Designing a nanobody against an aminopeptidase

We start with a nanobody that rests all three CDR loops on its target, an aminopeptidase or possibly one domain of it. Every structure and outcome here is a model's prediction, not an experimental result.

Target: MRKDKKQIIGEEISDESIKLFLGVEPADDTPPSLHKLIKAYRGLRIDDFERFLTFFREAGYDLDARDAKGNDFVALVADQRQAAPYIEALQAAKGA

Starting design: EVQLVESGGGLVQPGGSLRLSCAASGFDIEDEFTYWVRQAPGKGLEWVSEIVPLSGTTKYADSVEGRFTISRDNAKNTLYLQMNSLRPEDTAVYYCAKNKDGPGYVDVDDLSRGQGTLVTVSS

This is the structural model for those sequences.
Amino acid sequence: MRKDKKQIIGEEISDESIKLFLGVEPADDTPPSLHKLIKAYRGLRIDDFERFLTFFREAGYDLDARDAKGNDFVALVADQRQAAPYIEALQAAKGA
Amino acid sequence: EVQLVESGGGLVQPGGSLRLSCAASGFDIEDEFTYWVRQAPGKGLEWVSEIVPLSGTTKYADSVEGRFTISRDNAKNTLYLQMNSLRPEDTAVYYCAKNKDGPGYVDVDDLSRGQGTLVTVSS
């Protein structure tokens, strides 16, 4: 339908699809927890990312993981305009 | 550097089929939301389809559901749009696209897209 010049794109996905991101593994020496966070960031809308973080914590993964350069999740995504809600969600998950 | 290069457009009669391709570089298409959007002559951009990272769940605009199929080949880093039962109103420049600045809910005008490929559906 073409009634306006602006369309909002996004869709909730199932818990099963969200949990697939817990199973991704790095091909290099990136810590598994950081790898999972970055993949989930790239692959989930914010509402789904918040649900992912609940599963991530329940599985015992490390919200503070850093790569060999000392970069954590926040450092890796901070320059992206859409990252702010995801950074906020991560910080809230640490406080829970 | 992110690049998206569409191909496969052309002139086709109503009821015909075309398959569009989008060669992506600078990112892995499995890892990010990717979309097809289109712009008919004199109109704004219209969202057509998306494919969800990892799971590969697909979604379509009502106007194309049942006729178009989005897919990806992760090994070739290529996105596809199979268009069947084409109609004159499908005439547009078709673009593959991704989010510009991280994931999230975005409007169609905020997407990174290639140069586009023209599809003309006419007798």

Numbering is sequential along each chain, not by an antibody scheme, and residues are the binder's unless marked as the target's. Phe33, Tyr35, Glu50 and Tyr105 gather around target Arg45. In CDR2, Leu54 lies on target Leu20, Phe21 and Val24, while CDR3 reaches target Tyr41, Arg42 and the loop from Gln80 to Gln82.

1. We begin with Tyr35Thr, Ser55Tyr and Leu111Ile. Tyr35 hydrogen-bonds to target Arg45, Ser55 grazes target Ser17 and Leu20, and Leu111 has no lasting contact. Against the target, this variant is predicted to perform worse than the start. It finds no reliable pose, perhaps partly because threonine is too short to reach the arginine.

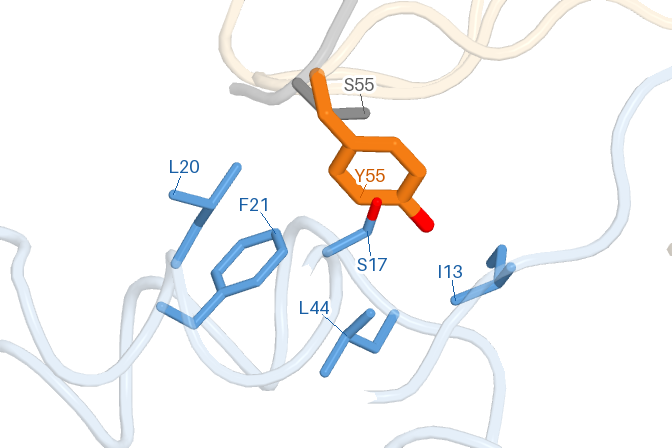
Ser55Tyr near target Ser17, Leu20 and Phe21, with the old side chain gray, the new one orange and target residues blue. Throughout, dashed lines are the polar contacts of just the one model drawn; some don't hold up in repeat predictions, and the text doesn't count them.

2. Phe33Pro and Ser55Thr change a ring lying on target Gly43, Leu44 and Arg45, and that same serine. The model says they weaken the interface. It cannot place the binder with confidence; proline removes the ring and may distort CDR1.

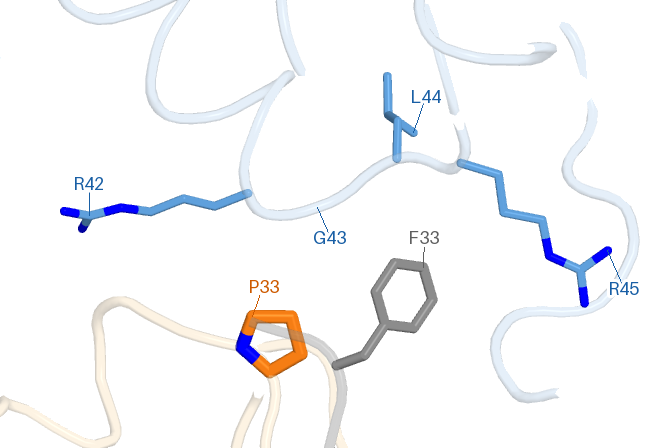
Phe33Pro beside target Gly43, Leu44 and Arg45.

3. Next come Thr57Ile and Gly104Tyr. Thr57 brushes target Glu11 and Ser17, and Gly104 makes a backbone hydrogen bond to target Gln82. According to the prediction, the pair makes the binder better at holding the target, so we keep both. The pose shifts, and Tyr104 lies against target Arg45 and hydrogen-bonds to it. Ile57 still touches only lightly, so the ring may matter more, though neither mutation is isolated.

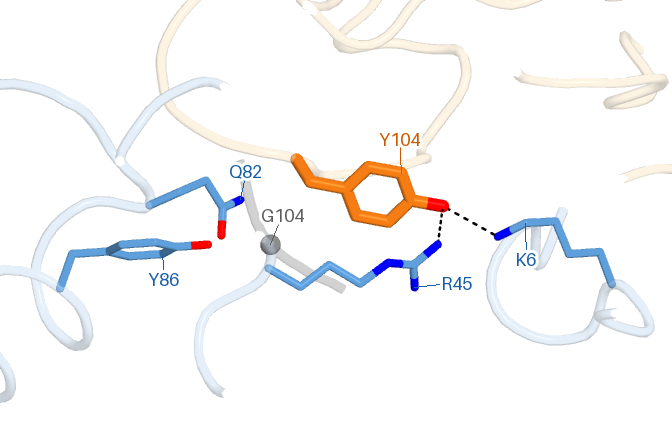
Gly104Tyr with target Arg45, Gln82 and Tyr86.

4. Pro53Val and Gly102Tyr replace a proline resting on target Gly43 and a glycine with backbone hydrogen bonds to target Arg42 and Gln80. Swapped into the best design so far, they severely impair predicted binding. No dependable pose emerges, and either loop may need its original backbone shape.

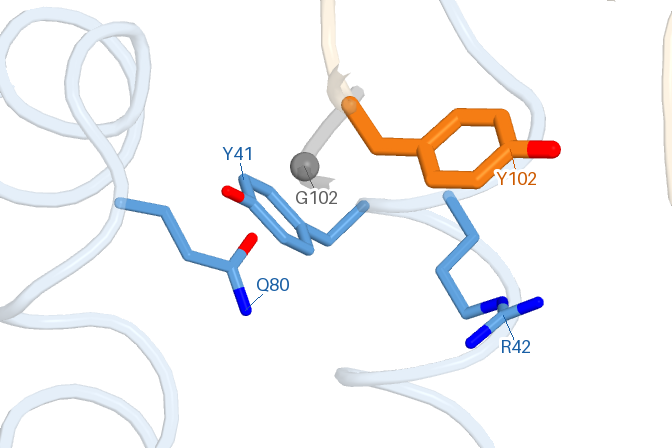
Gly102Tyr near target Tyr41, Arg42 and Gln80.

5. Now take Phe33Tyr and Asp101Tyr, whose old residues currently touch target Gly43 and Gln80 respectively. This variant is predicted to outperform the best design so far, and both mutations stay. In a shifted pose, Tyr33 adds target Arg45, Tyr101 spreads across target Gln80, Arg81 and Gln82, and Tyr35 regains its hydrogen bond. Broad rings plausibly suit these long polar side chains.

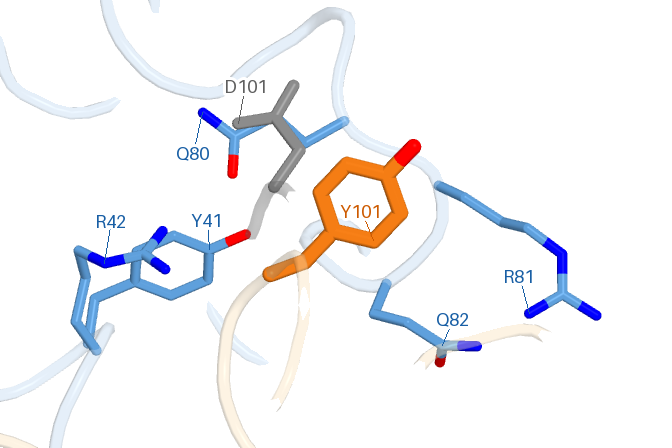
Asp101Tyr against target Gln80, Arg81 and Gln82.

6. Glu32Tyr and Lys59Val change residues that form salt bridges with target Arg42 and Glu11 respectively. The model says the interface is much weaker. Tyr32 still leans on the arginine, and Val59 hardly reaches the glutamate, suggesting that neutral contact cannot replace the paired charges.

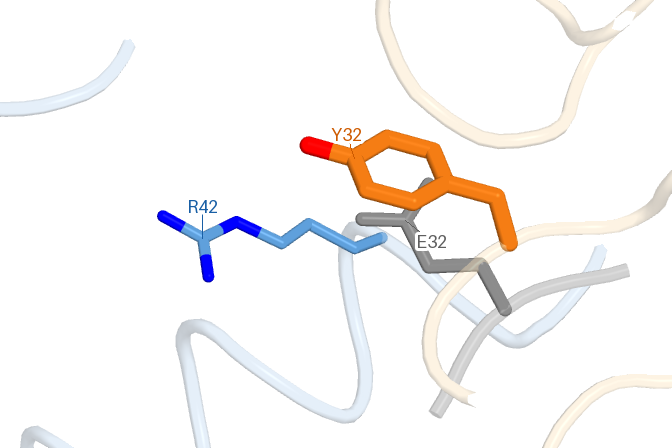
Glu32Tyr beside target Arg42.

7. Ile29Leu, at a position without steady contact, joins the reversions Tyr101Asp and Tyr104Gly. Tyr101 covers target Gln80 to Gln82, while Tyr104 now lies on target Ile46, Gln82 and Pro85, with a backbone hydrogen bond to target Tyr86. According to the prediction, the binder holds the target less well. Asp101 forms a salt bridge with target Arg81, but Gly104 only skims target Tyr86. The bridge apparently cannot repay the loss of both rings.

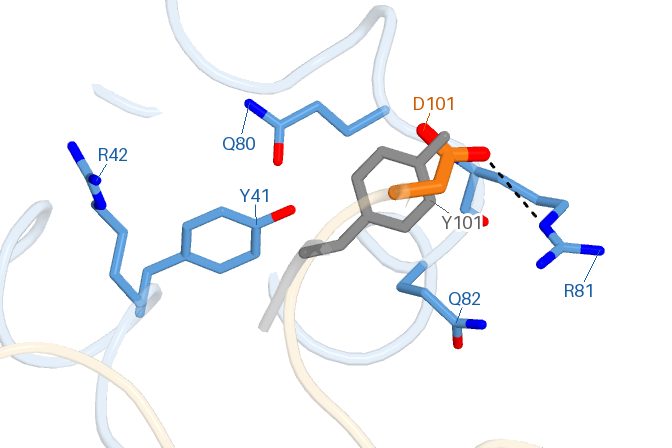
Tyr101Asp with target Gln80, Arg81 and Gln82.

8. Here Glu32Tyr comes with Asp107Thr. Glu32 pairs with target Arg42, and Asp107 has no steady partner. In the best design so far, these changes sharply impair predicted binding. Tyr32 touches the arginine without a salt bridge, and Thr107 stays free, so suspicion falls on the missing charge at position 32.

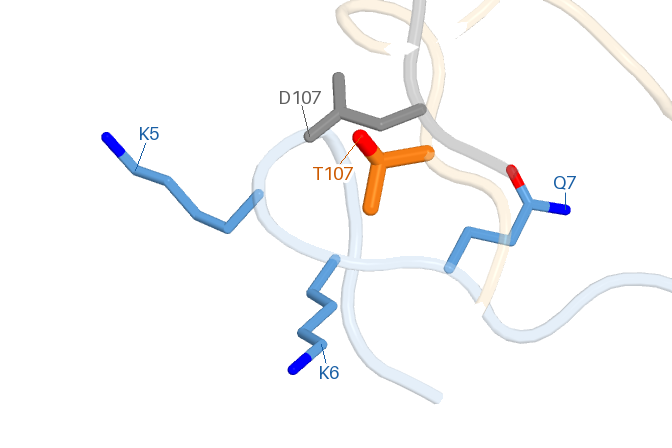
Asp107Thr near target Lys5, Lys6 and Gln7.

9. Consider Tyr35Phe, Tyr101Phe and Asp110Ser. Tyr35 hydrogen-bonds to target Arg45, Tyr101 covers target Gln80 to Gln82, and Asp110 has a salt bridge to target Arg81 and a hydrogen bond to target Gln82. The variant's predicted performance is far below the best design so far. The binder shifts, Phe35 loses steady contact, and Phe101 and Ser110 touch only faintly. The hydroxyls and carboxylate probably help anchor the pose, in shares we cannot separate.

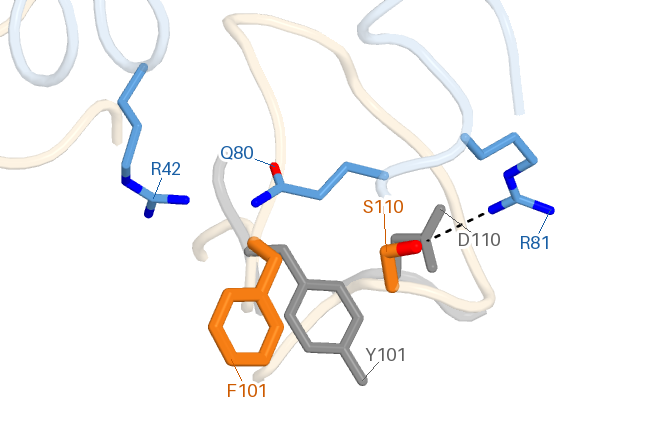
Tyr101Phe and Asp110Ser near target Arg42, Gln80 and Arg81, with the old binder laid onto the new pose.

10. Val52Asn changes a residue resting on target Ile13, while Tyr101Asp and Tyr104Gly replace the rings around target Gln82. The model says this greatly weakens the interface. In a shifted pose, Asn52 hydrogen-bonds to the backbone of target Gly43, Asp101 meets target Gln80, and Gly104 makes a backbone hydrogen bond to target Arg45. The drop exceeds that of design 7, hinting that position 52's contact with the isoleucine matters.

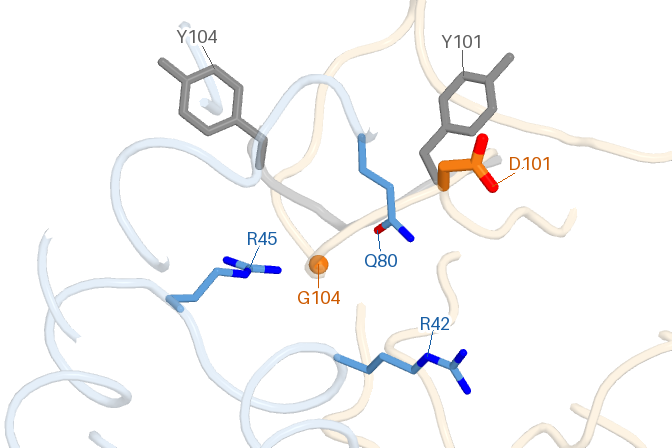
Tyr104Gly and Tyr101Asp near target Arg42, Arg45 and Gln80, with the old binder laid onto the new pose.

11. We turn to Tyr33Phe and Pro103Phe. Tyr33 touches target Gly43 and Arg45, and Pro103 nestles against target Arg42, Leu44 and Arg45. According to the prediction, the binder becomes far worse at holding the target. Its placement is uncertain, but earlier designs dock with Phe33, making the loss of the compact, rigid proline the likelier cause.

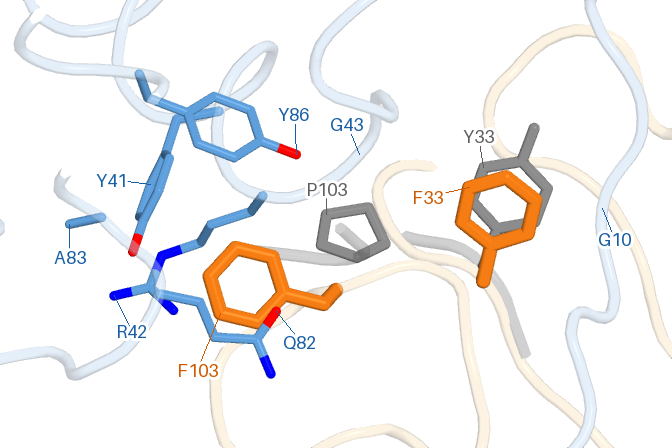
Pro103Phe and Tyr33Phe among target Tyr41, Arg42, Gly43 and Tyr86.

12. Pro53Val, Ser55Leu and Lys98Gln come together. Pro53 rests on target Phe21 and Gly43, Ser55 grazes target Ser17 and Leu20, and Lys98 sits near the like charge of target Arg42. Swapped in, they strongly impair predicted binding. Leu55 gains packing against target Ile13, Ser17, Leu20 and Phe21, but Val53 and Gln98 have no steady contact, and Val52 leaves target Ile13. Disturbing the seating of CDR2 may outweigh the added contact.

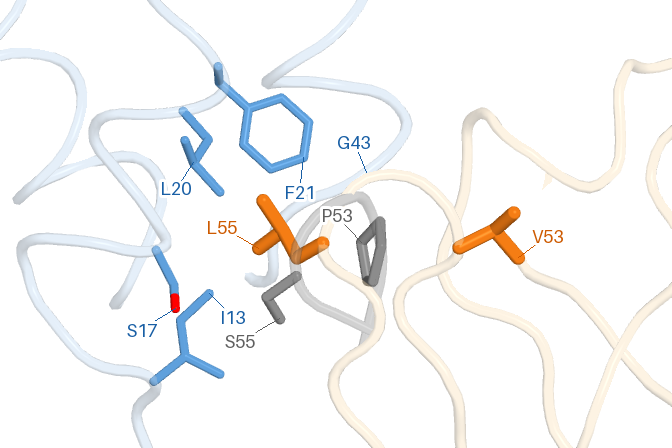
Ser55Leu and Pro53Val with target Ile13, Leu20, Phe21 and Gly43.

13. Ser55Phe and Asp110Ile alter the same serine and the aspartate that holds target Arg81 and Gln82. Against the target, this variant is predicted to perform far worse than the best design so far. With no trustworthy pose, a lost salt bridge and crowding at position 55 both remain possible causes.

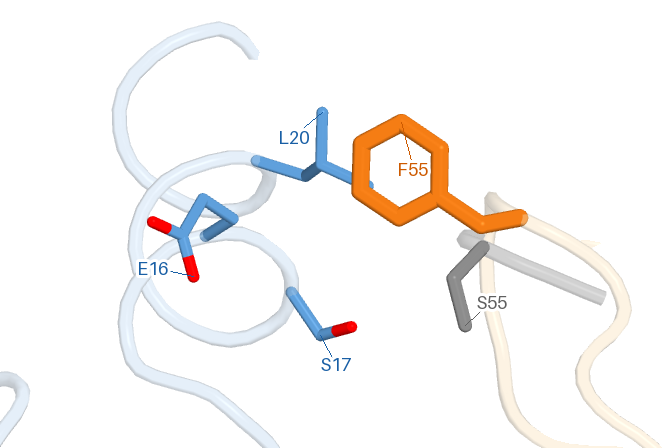
Ser55Phe near target Glu16, Ser17 and Leu20, with the variant laid onto the earlier design's pose.

14. Tyr33Lys, Tyr101Thr and Asp110Lys change a ring on target Arg45 and two residues on target Arg81 and Gln82. The model says they weaken the interface greatly. It settles on no clear pose, plausibly because the new lysines would face arginines and be repelled.

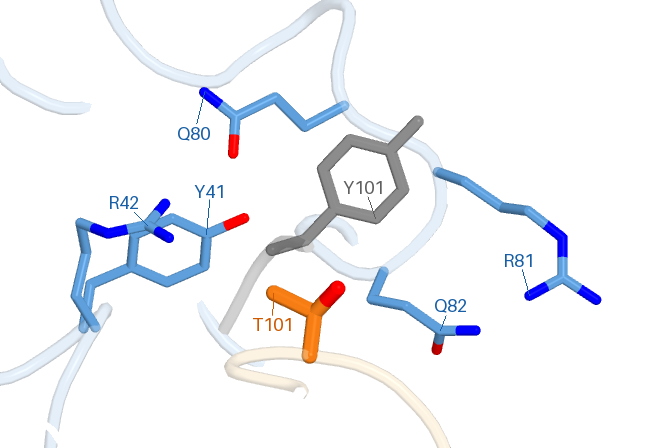
Tyr101Thr near target Gln80, Arg81 and Gln82, with the variant laid onto the earlier design's pose.

15. Next are Asp31Phe, Val52Ser and Val108Tyr. Asp31 forms a salt bridge with target Lys39, Val52 rests on target Ile13, and Val108 brushes target Gln7. According to the prediction, the binder holds the target better, and we keep all three. Phe31 lies on target Phe21 and Val24, Ser52 retains the isoleucine contact, and Tyr108 touches and hydrogen-bonds to target Asp4. Hydrophobic packing and a new polar contact may together outweigh the lost bridge.

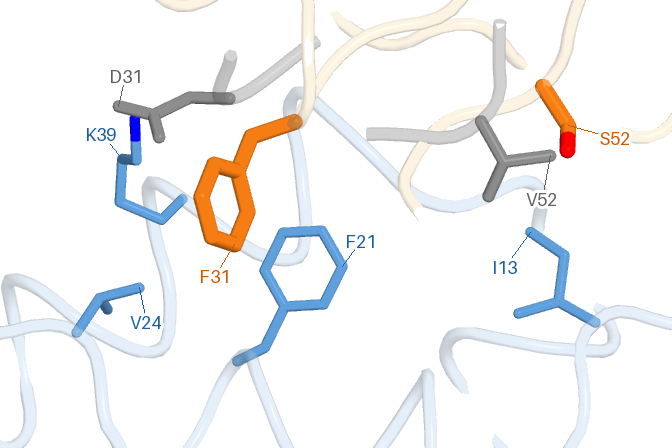
Asp31Phe and Val52Ser with target Ile13, Phe21, Val24 and Lys39.

16. Gly102Asn and Pro103Glu change residues with backbone hydrogen bonds to target Tyr41 and Arg45 respectively. Placed in the best design so far, they impair predicted binding. The pose moves and both new residues make only glancing contact, suggesting that glycine and proline shape CDR3 to fit here.

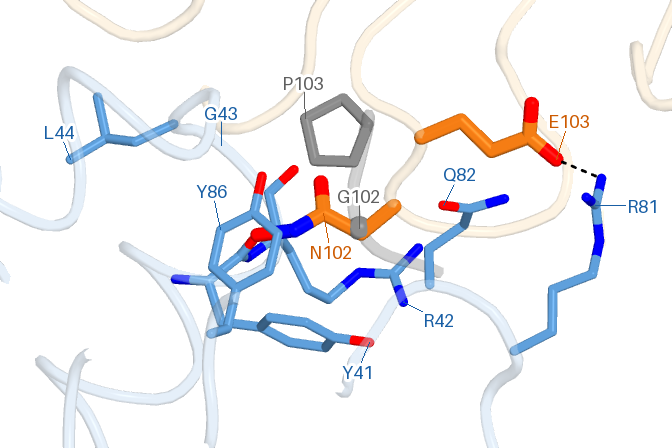
Gly102Asn and Pro103Glu near target Tyr41, Arg42 and Gln82.

17. Glu32Tyr now accompanies Ile57Thr. Glu32 pairs with target Arg42, and Ile57 has come to lie along target Glu11, Glu12 and Ile13. The variant is predicted to perform worse than the best design so far. Tyr32 merely skims target Lys39 and Arg42, and Thr57 has no steady contact, so both losses probably contribute.

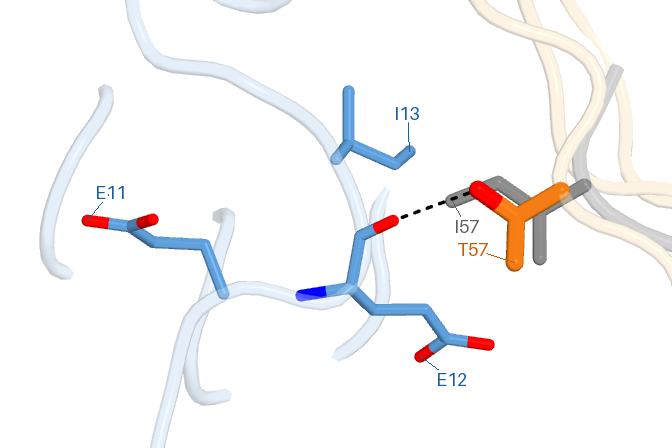
Ile57Thr beside target Glu11, Glu12 and Ile13.

18. Phe31Tyr and Glu32Trp change the ring on target Phe21 and Val24 and the partner of target Arg42. The model says the interface is much weaker. Tyr31 touches target Val24 and Lys39 but leaves target Phe21, while Trp32 lies against the arginine. Again, a ring seems a poor substitute for the charge.

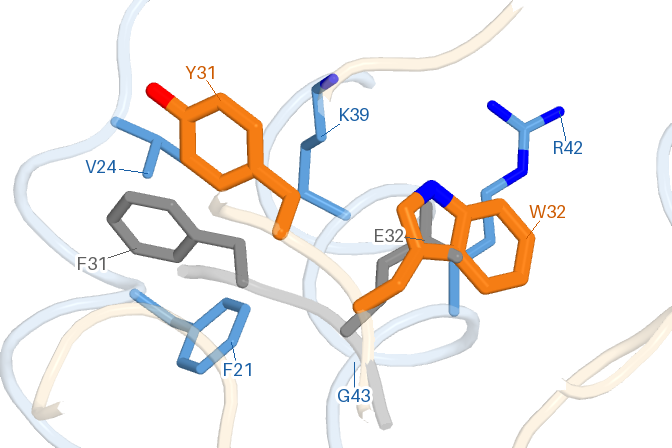
Phe31Tyr and Glu32Trp with target Phe21, Val24, Lys39 and Arg42.

The best overall is design 15, carrying Asp31Phe, Phe33Tyr, Val52Ser, Thr57Ile, Asp101Tyr, Gly104Tyr and Val108Tyr. It is predicted to be far better than the start, with moderate confidence in its interface.

Final design: EVQLVESGGGLVQPGGSLRLSCAASGFDIEFEYTYWVRQAPGKGLEWVSEISPLSGITKYADSVEGRFTISRDNAKNTLYLQMNSLRPEDTAVYYCAKNKYGPYYVDYDDLSRGQGTLVTVSS

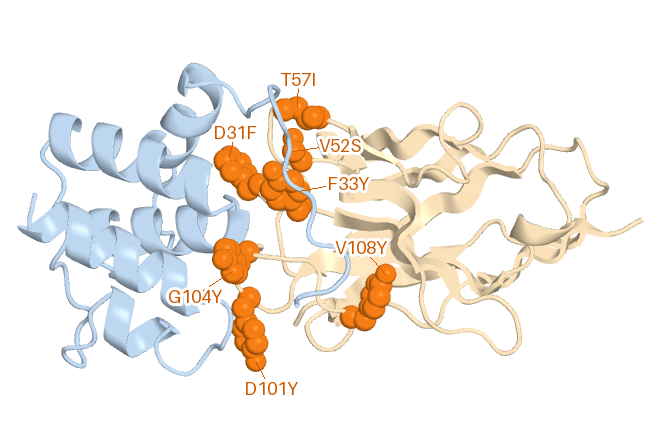
The final complex, with the target pale blue, the binder pale orange and side chains that differ from the start as orange spheres.

So what does this target want? The predictions favor acidic residues facing its arginines: Glu32 at target Arg42, Glu50 at target Arg45, and Asp107 and Asp110 at target Arg81. Lys59 supplies the opposite charge for target Glu11. They favor tyrosines at 33 and 35 around target Arg45, at 101 and 104 along the target stretch from Gln80 to Tyr86, and at 108 by target Asp4. Nonpolar Phe31, Leu54 and Ile57 cover the hydrophobic surface of target Ile13, Leu20, Phe21 and Val24.

Because the mutations come in groups, these individual preferences are inferences. With that caution, the predictions favor keeping Pro53, Gly102 and Pro103 for loop shape and leaving position 55 small. They argue against pointing lysines at the target's arginines, and against trading the charge at 32 or 110 for a neutral side chain, even one that still touches the target.